# Designing a minibinder for the vitellogenin-3 VWFD domain

The target is the VWFD domain of vitellogenin-3 from Caenorhabditis elegans.

Target sequence: ATCKVGQSEVSTFDNVIYRAPLTTCYSLVAKDCSEQPRFAVLAKKINKNSEELLVKVVRREEEIVVKKSDDKFLVKVDEKKVNPTELEQYNIEILGDNLIVIRLPHGEVRFDGYTVKTNMPSVASQNQLCGLCGNNDGERDNEFMTADNYETEDVEEFHRSYLLKNEECE

Starting binder: RRRRRRLTRREQRRIAREFFREARRLNRQGRLTRASLALGLISMQQEGVDPDVIRAAFEEAAR

All structures and binding effects described here are predicted by computation, and none has been measured.

## Along binder helix 2

What do Arg2Glu, in the binder's N-terminal loop, and Arg34Lys, in helix 2, do together? The predicted effect is probably negative, so the starting binder remains the working design. Lys34 forms a salt bridge with target Glu79 but loses arginine's packing against target Glu63. New hydrogen bonds from the loop apparently do not compensate.

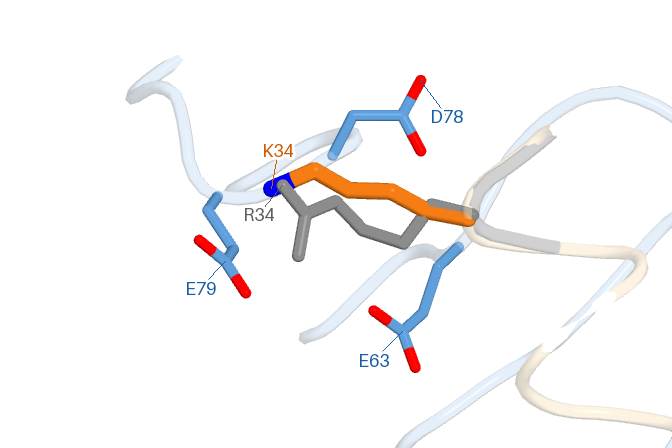
Arg34Lys, with the old side chain gray, the new one orange, and target Glu63, Asp78 and Glu79 blue. Dashes in these pictures mark polar contacts in a single prediction; some don't hold up in repeat predictions, and the text doesn't count them.

How does Leu39Phe in helix 2 fare alongside Pro51Gln in helix 3? Predicted affinity is about unchanged, and neither replacement is kept. The ring retains leucine's contacts with target Phe39, Ala40 and Val58 and adds Pro37 and Arg59, while Gln51 rests against target Lys165 and Asn166. Losses elsewhere, including binder Ser43's hydrogen bond to target Lys31, may offset these gains.

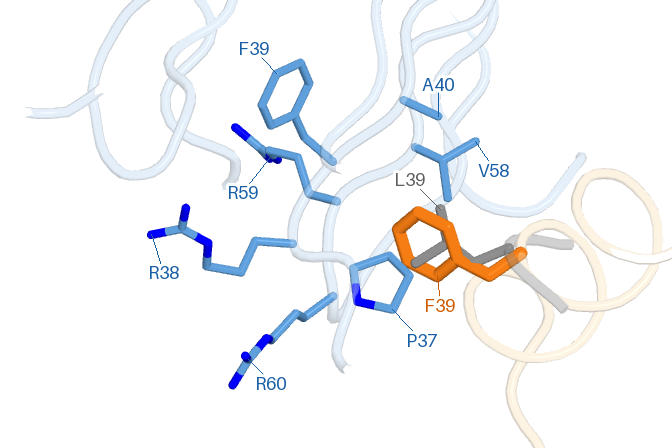
Leu39Phe with target Pro37, Phe39, Ala40, Val58 and Arg59.

What follows from pairing Ser43Glu, in helix 2, with Pro51Ala? Predicted affinity increases, and this mutant becomes the working design. Where serine offered target Lys31 a hydrogen bond, the longer, negatively charged glutamate offers packing and a salt bridge. Ala51 trades proline's faint contact with target Lys165 for packing against Asn166. Either replacement could be responsible.

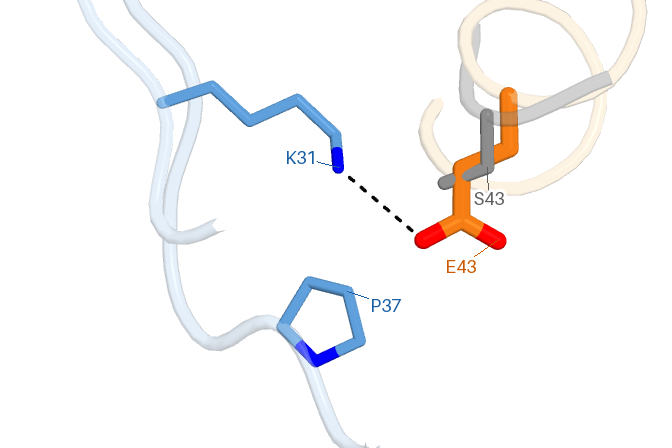
Ser43Glu with target Lys31 and Pro37.

What if Ile42Leu and Glu43Ser in helix 2 join Glu22Ala in helix 1 and Ile54Val in helix 3? The mutant is predicted to bind far worse and is dropped. It cannot be placed reliably on the target, so its contacts are unknown. Glu22 and Ile54 had no consistent target partners, whereas Ile42 lay against target Lys31 and Leu42. Reshaping that side chain while removing the neighboring salt bridge may hurt, though effects on the binder's fold are also possible.

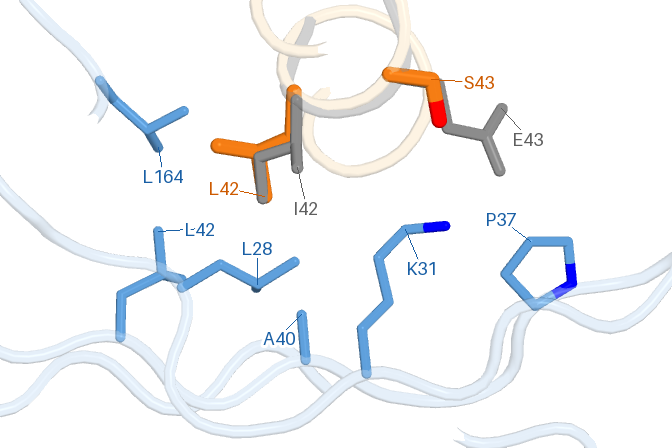
Ile42Leu and Glu43Ser with target Leu28, Lys31, Pro37 and Leu42.

How does Arg2Glu do when its partner is Leu39Met? Predicted affinity is much higher, and both replacements enter the working design. Leu39 by now touched only target Pro37 and Val58, and flexible, unbranched methionine also reaches target Phe39 and Ala40. Position 2 stays peripheral, but binder Arg4 gains hydrogen bonds to the backbone of target Ala147 and Asp148. Both fuller packing and a better seated loop may contribute.

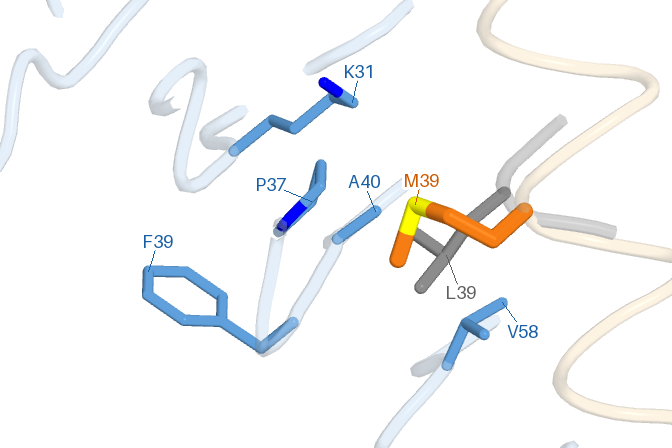
Leu39Met with target Pro37, Phe39, Ala40 and Val58.

## The acidic patches and the N-terminal loop

What is the effect of Arg34Val with Asp52Glu, in helix 3? This mutant comes out far behind in the prediction and is set aside. Valine removes a positive charge beside target Asp78 and Glu79, and touches target Glu63 and Asp78 instead. Glu52 brings its negative charge near target Glu167, which aspartate only grazed. Binder Arg3 also loses its salt bridge to target Asp148, so poorer electrostatics is a plausible cause in this setting.

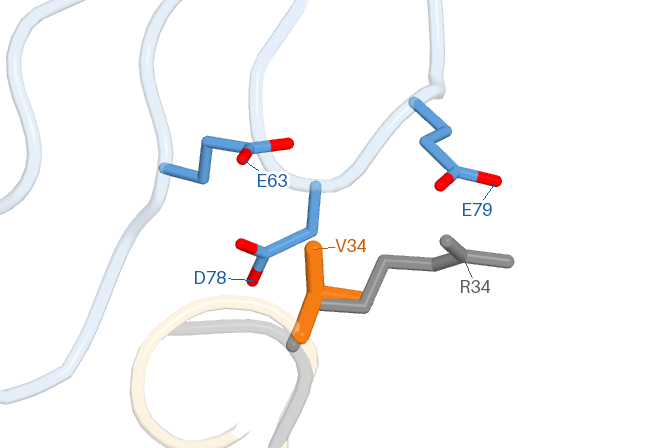
Arg34Val with target Glu63, Asp78 and Glu79.

What happens when Arg4Phe and Glu43Tyr put aromatic rings in the loop and helix 2? Predicted affinity decreases, and the working design stands. Neither ring finds a lasting partner. Arg4's hydrogen bonds to target Ala147 and Asp148 disappear, as does Glu43's salt bridge to target Lys31, and new contacts from binder Arg5 seem insufficient to replace them.

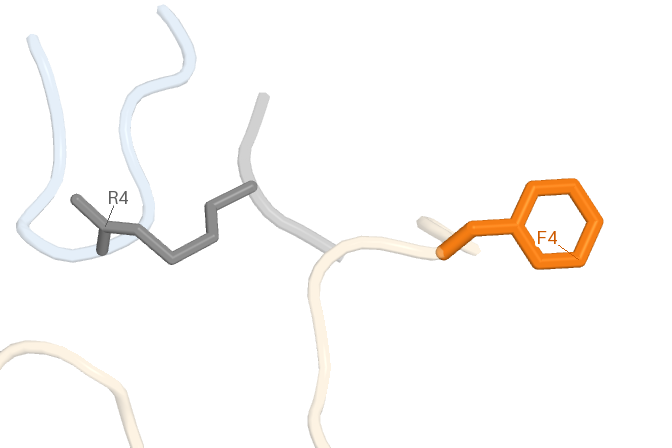
Arg4Phe, with the old binder superimposed on the new pose and no target residue near enough to draw.

Where does the combination of Arg4His with the helix 2 replacements Ala35Asn, Met39Leu and Gln46Leu lead? The predicted effect is strongly negative, and none is retained. No trustworthy complex emerges, leaving only the old contacts as clues. Leucine cannot reproduce Gln46's side-chain hydrogen bonding, which engaged target Lys31, and asparagine may crowd the spot where Ala35 met target Glu61 and Glu62. The individual costs cannot be separated.

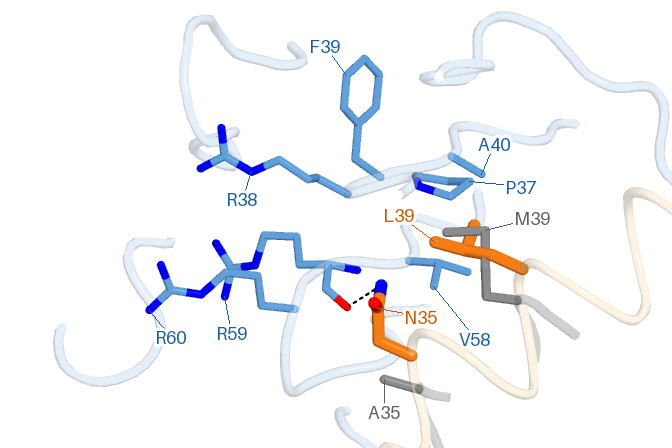
Met39Leu and Ala35Asn with target Pro37, Phe39, Ala40, Val58 and Arg60.

## The strand surface around target Val58

How do Glu2Arg and Met39Phe compare with the working design? Predicted affinity is lower, so Glu2 and Met39 stay. Phenylalanine touches all of methionine's partners plus target Arg59, so lost packing there is no explanation. Arg2 merely brushes target Tyr150, while the loop loses Arg3's salt bridge to target Asp148 and Arg4's hydrogen bond to target Ala147. The cost could lie in the loop or in the rigid ring's fit.

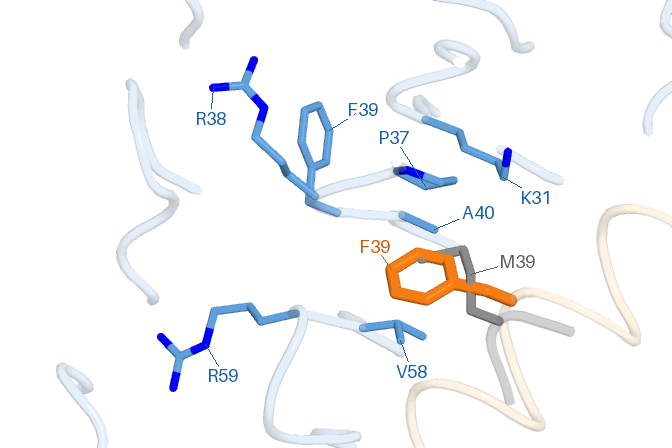
Met39Phe with target Pro37, Phe39, Ala40, Val58 and Arg59.

What about tyrosine in both the loop and helix 2, through Glu2Tyr and Ala38Tyr? The mutant is predicted to bind worse and is not carried forward. Tyr38 keeps alanine's contact with target Val58 and reaches target Leu42 and Lys56, but leaves Glu63. Tyr2 makes little contact, and binder Arg3 loses its hold on target Asp148 and Tyr150. Added bulk may shift how the binder sits.

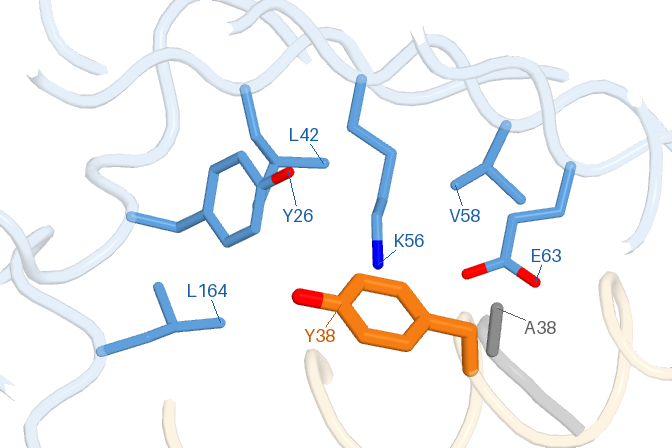
Ala38Tyr with target Leu42, Lys56, Val58 and Glu63.

What if Arg34Val and Asp52Glu return, accompanied by Ala38Ser and Leu41Ile in helix 2? This mutant comes out slightly ahead in the prediction and becomes the working design. Ser38 preserves alanine's packing against target Val58 and Glu63 and adds a hydrogen bond to Glu63. Val34 touches target Glu63, Asp78 and Glu79, while Glu52 again lies near target Glu167.

Since Arg34Val and Asp52Glu alone did so poorly in the same background, the added pair accounts for the recovery. Serine's hydrogen bond is the likelier reason, because position 41 has no stable target contact with either side chain, but no mutant isolates it.

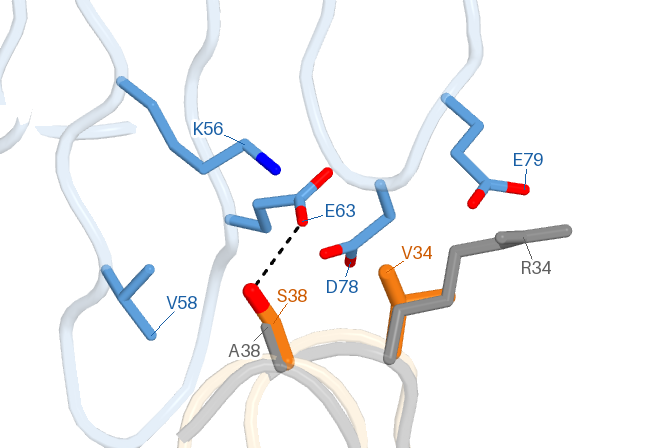
Arg34Val and Ala38Ser with target Val58, Glu63, Asp78 and Glu79.

## Around target Lys31

What comes of restoring the starting residues with Glu43Ser and Ala51Pro? The predicted effect is roughly neutral, and the working design is unchanged. Serine gives up the salt bridge and only skims target Lys31, while proline meets target Asn166 as alanine did. Binder Glu52 is no longer close to target Glu167, which may offset the loss, or the bridge may matter little in this background.

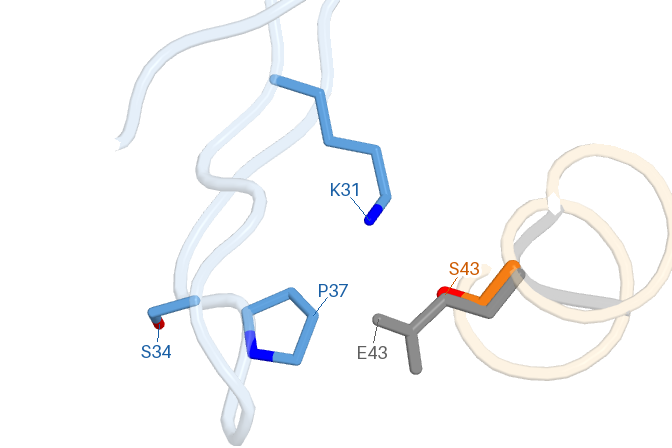
Glu43Ser with target Lys31, Ser34 and Pro37.

And how do Glu43Gln and Ala51Thr fare at the same positions? Predicted affinity is slightly lower, so neither is adopted. Neutral glutamine keeps the contact with target Pro37 but loses Lys31, and threonine still meets target Asn166. Because the serine mutant tolerated losing the salt bridge, another loss may matter here: binder Gln45's hydrogen bond to the backbone of target Lys165.

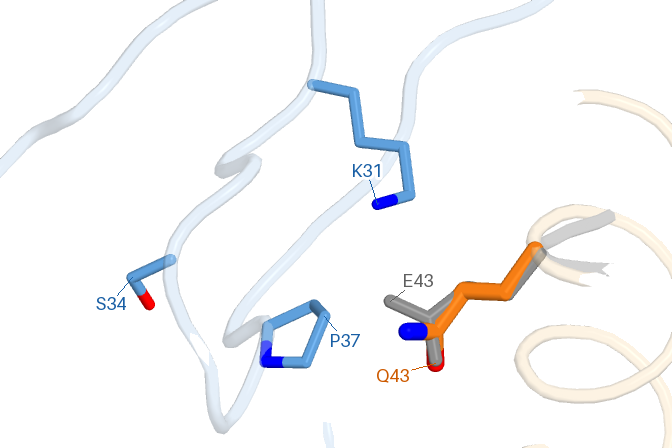
Glu43Gln with target Lys31, Ser34 and Pro37.

## The face of helix 2 and its flanks

How does helix 2 respond to Ala35Gly, Ser38Arg, Ile42Tyr and Gln46Met? Predicted affinity decreases sharply, and the mutant is discarded. With no dependable bound arrangement, explanations are tentative. Glycine can destabilize a helix, arginine and tyrosine may be too large for the spaces by target Val58 and Leu42, and methionine lacks the amide that Gln46 offered target Lys31.

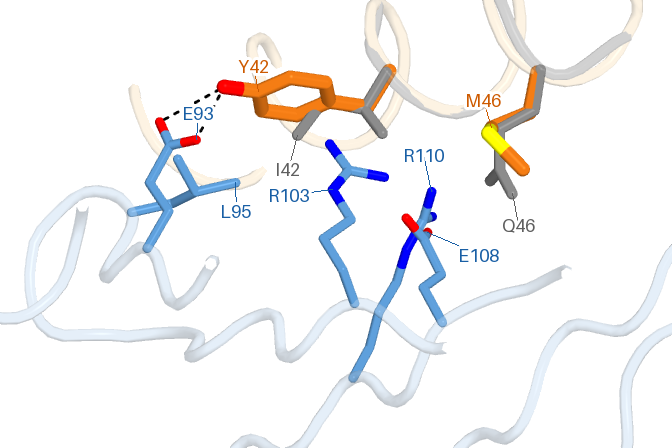
Ile42Tyr and Gln46Met with target Glu93, Leu95, Arg103, Glu108 and Arg110, the old binder superimposed on the new pose.

What results from Glu2Gln, Ala35Trp, Ser38Thr and Glu43Trp? The mutant is predicted to bind far worse, and the working design stays. Its placement is too uncertain to read contacts from. Tryptophan may overfill Ala35's site by target Glu61 and Glu62, and cannot replace Glu43's charge beside target Lys31. Threonine keeps a hydroxyl, but its own effect is hidden among the others.

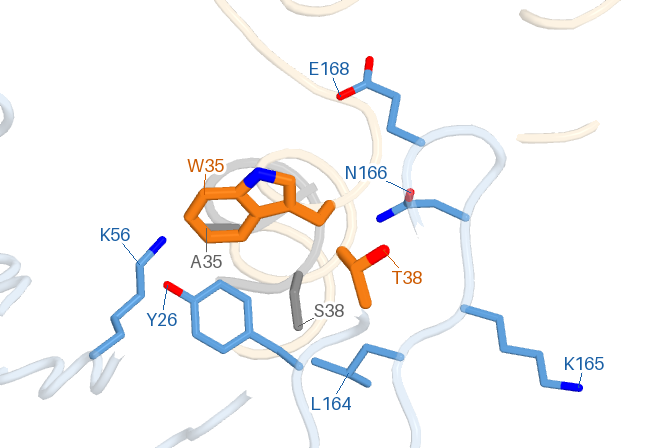
Ala35Trp and Ser38Thr with target Tyr26, Lys56, Leu164 and Asn166, the old binder superimposed on the new pose.

What do Arg4Trp in the loop and Glu52Arg in helix 3 change? Predicted affinity stays about level, and neither is kept. Arg52 packs against target Glu167, ending the pairing of like charges, but Trp4 loses arginine's hydrogen bonds to target Ala147 and Asp148. Binder Arg6 picks up a salt bridge to target Asp148, so gains and losses may cancel.

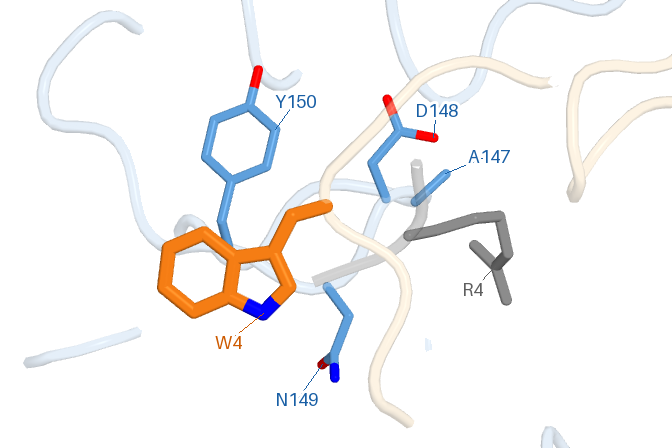
Arg4Trp with target Ala147, Asp148, Asn149 and Tyr150.

## What this target wants from a binder

The best design carries Arg2Glu, Arg34Val, Ala38Ser, Leu39Met, Leu41Ile, Ser43Glu, Pro51Ala and Asp52Glu. It is predicted to bind far better than the starting binder, with a confidently modelled interface.

Final sequence: RERRRRLTRREQRRIAREFFREARRLNRQGRLTVASLSMGIIEMQQEGVDAEVIRAAFEEAAR

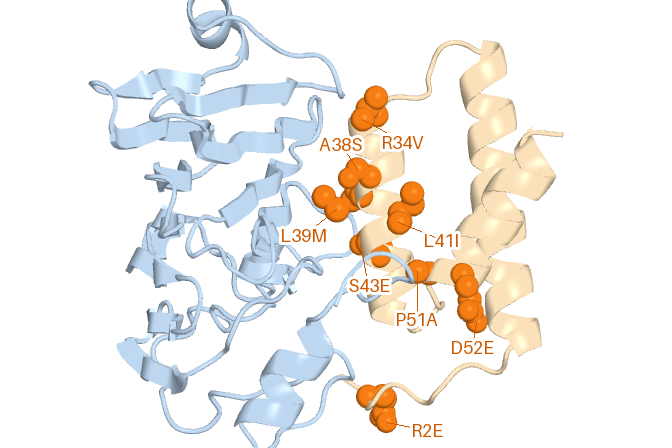
The final complex, with the target pale blue, the binder pale orange and side chains that differ from the start as orange spheres.

The predictions favor an interface carried by binder helix 2, although replacements always came in groups, so each preference is an inference. They favor small residues at 35 and 38: alanine against target Glu61 and Glu62, and serine hydrogen bonding to target Glu63. Hydrophobic packing comes from Met39, against target Pro37, Phe39, Ala40 and Val58, and from Ile42, against target Leu42. Target Lys31 is best served by Gln46's hydrogen bond and, less decisively, Glu43's negative charge.

At the edges, the predictions favor a loop that engages target Ala147 through Tyr150, as it does with binder Glu2 and Arg4. Binder position 51 is fairly tolerant, while Val34 and Glu52 were accommodated only alongside Ser38 and Ile41. The predictions argue against bulky side chains at binder positions 35, 38, 42 and 43, against nonpolar residues at 46, and against judging a replacement by its added contacts alone.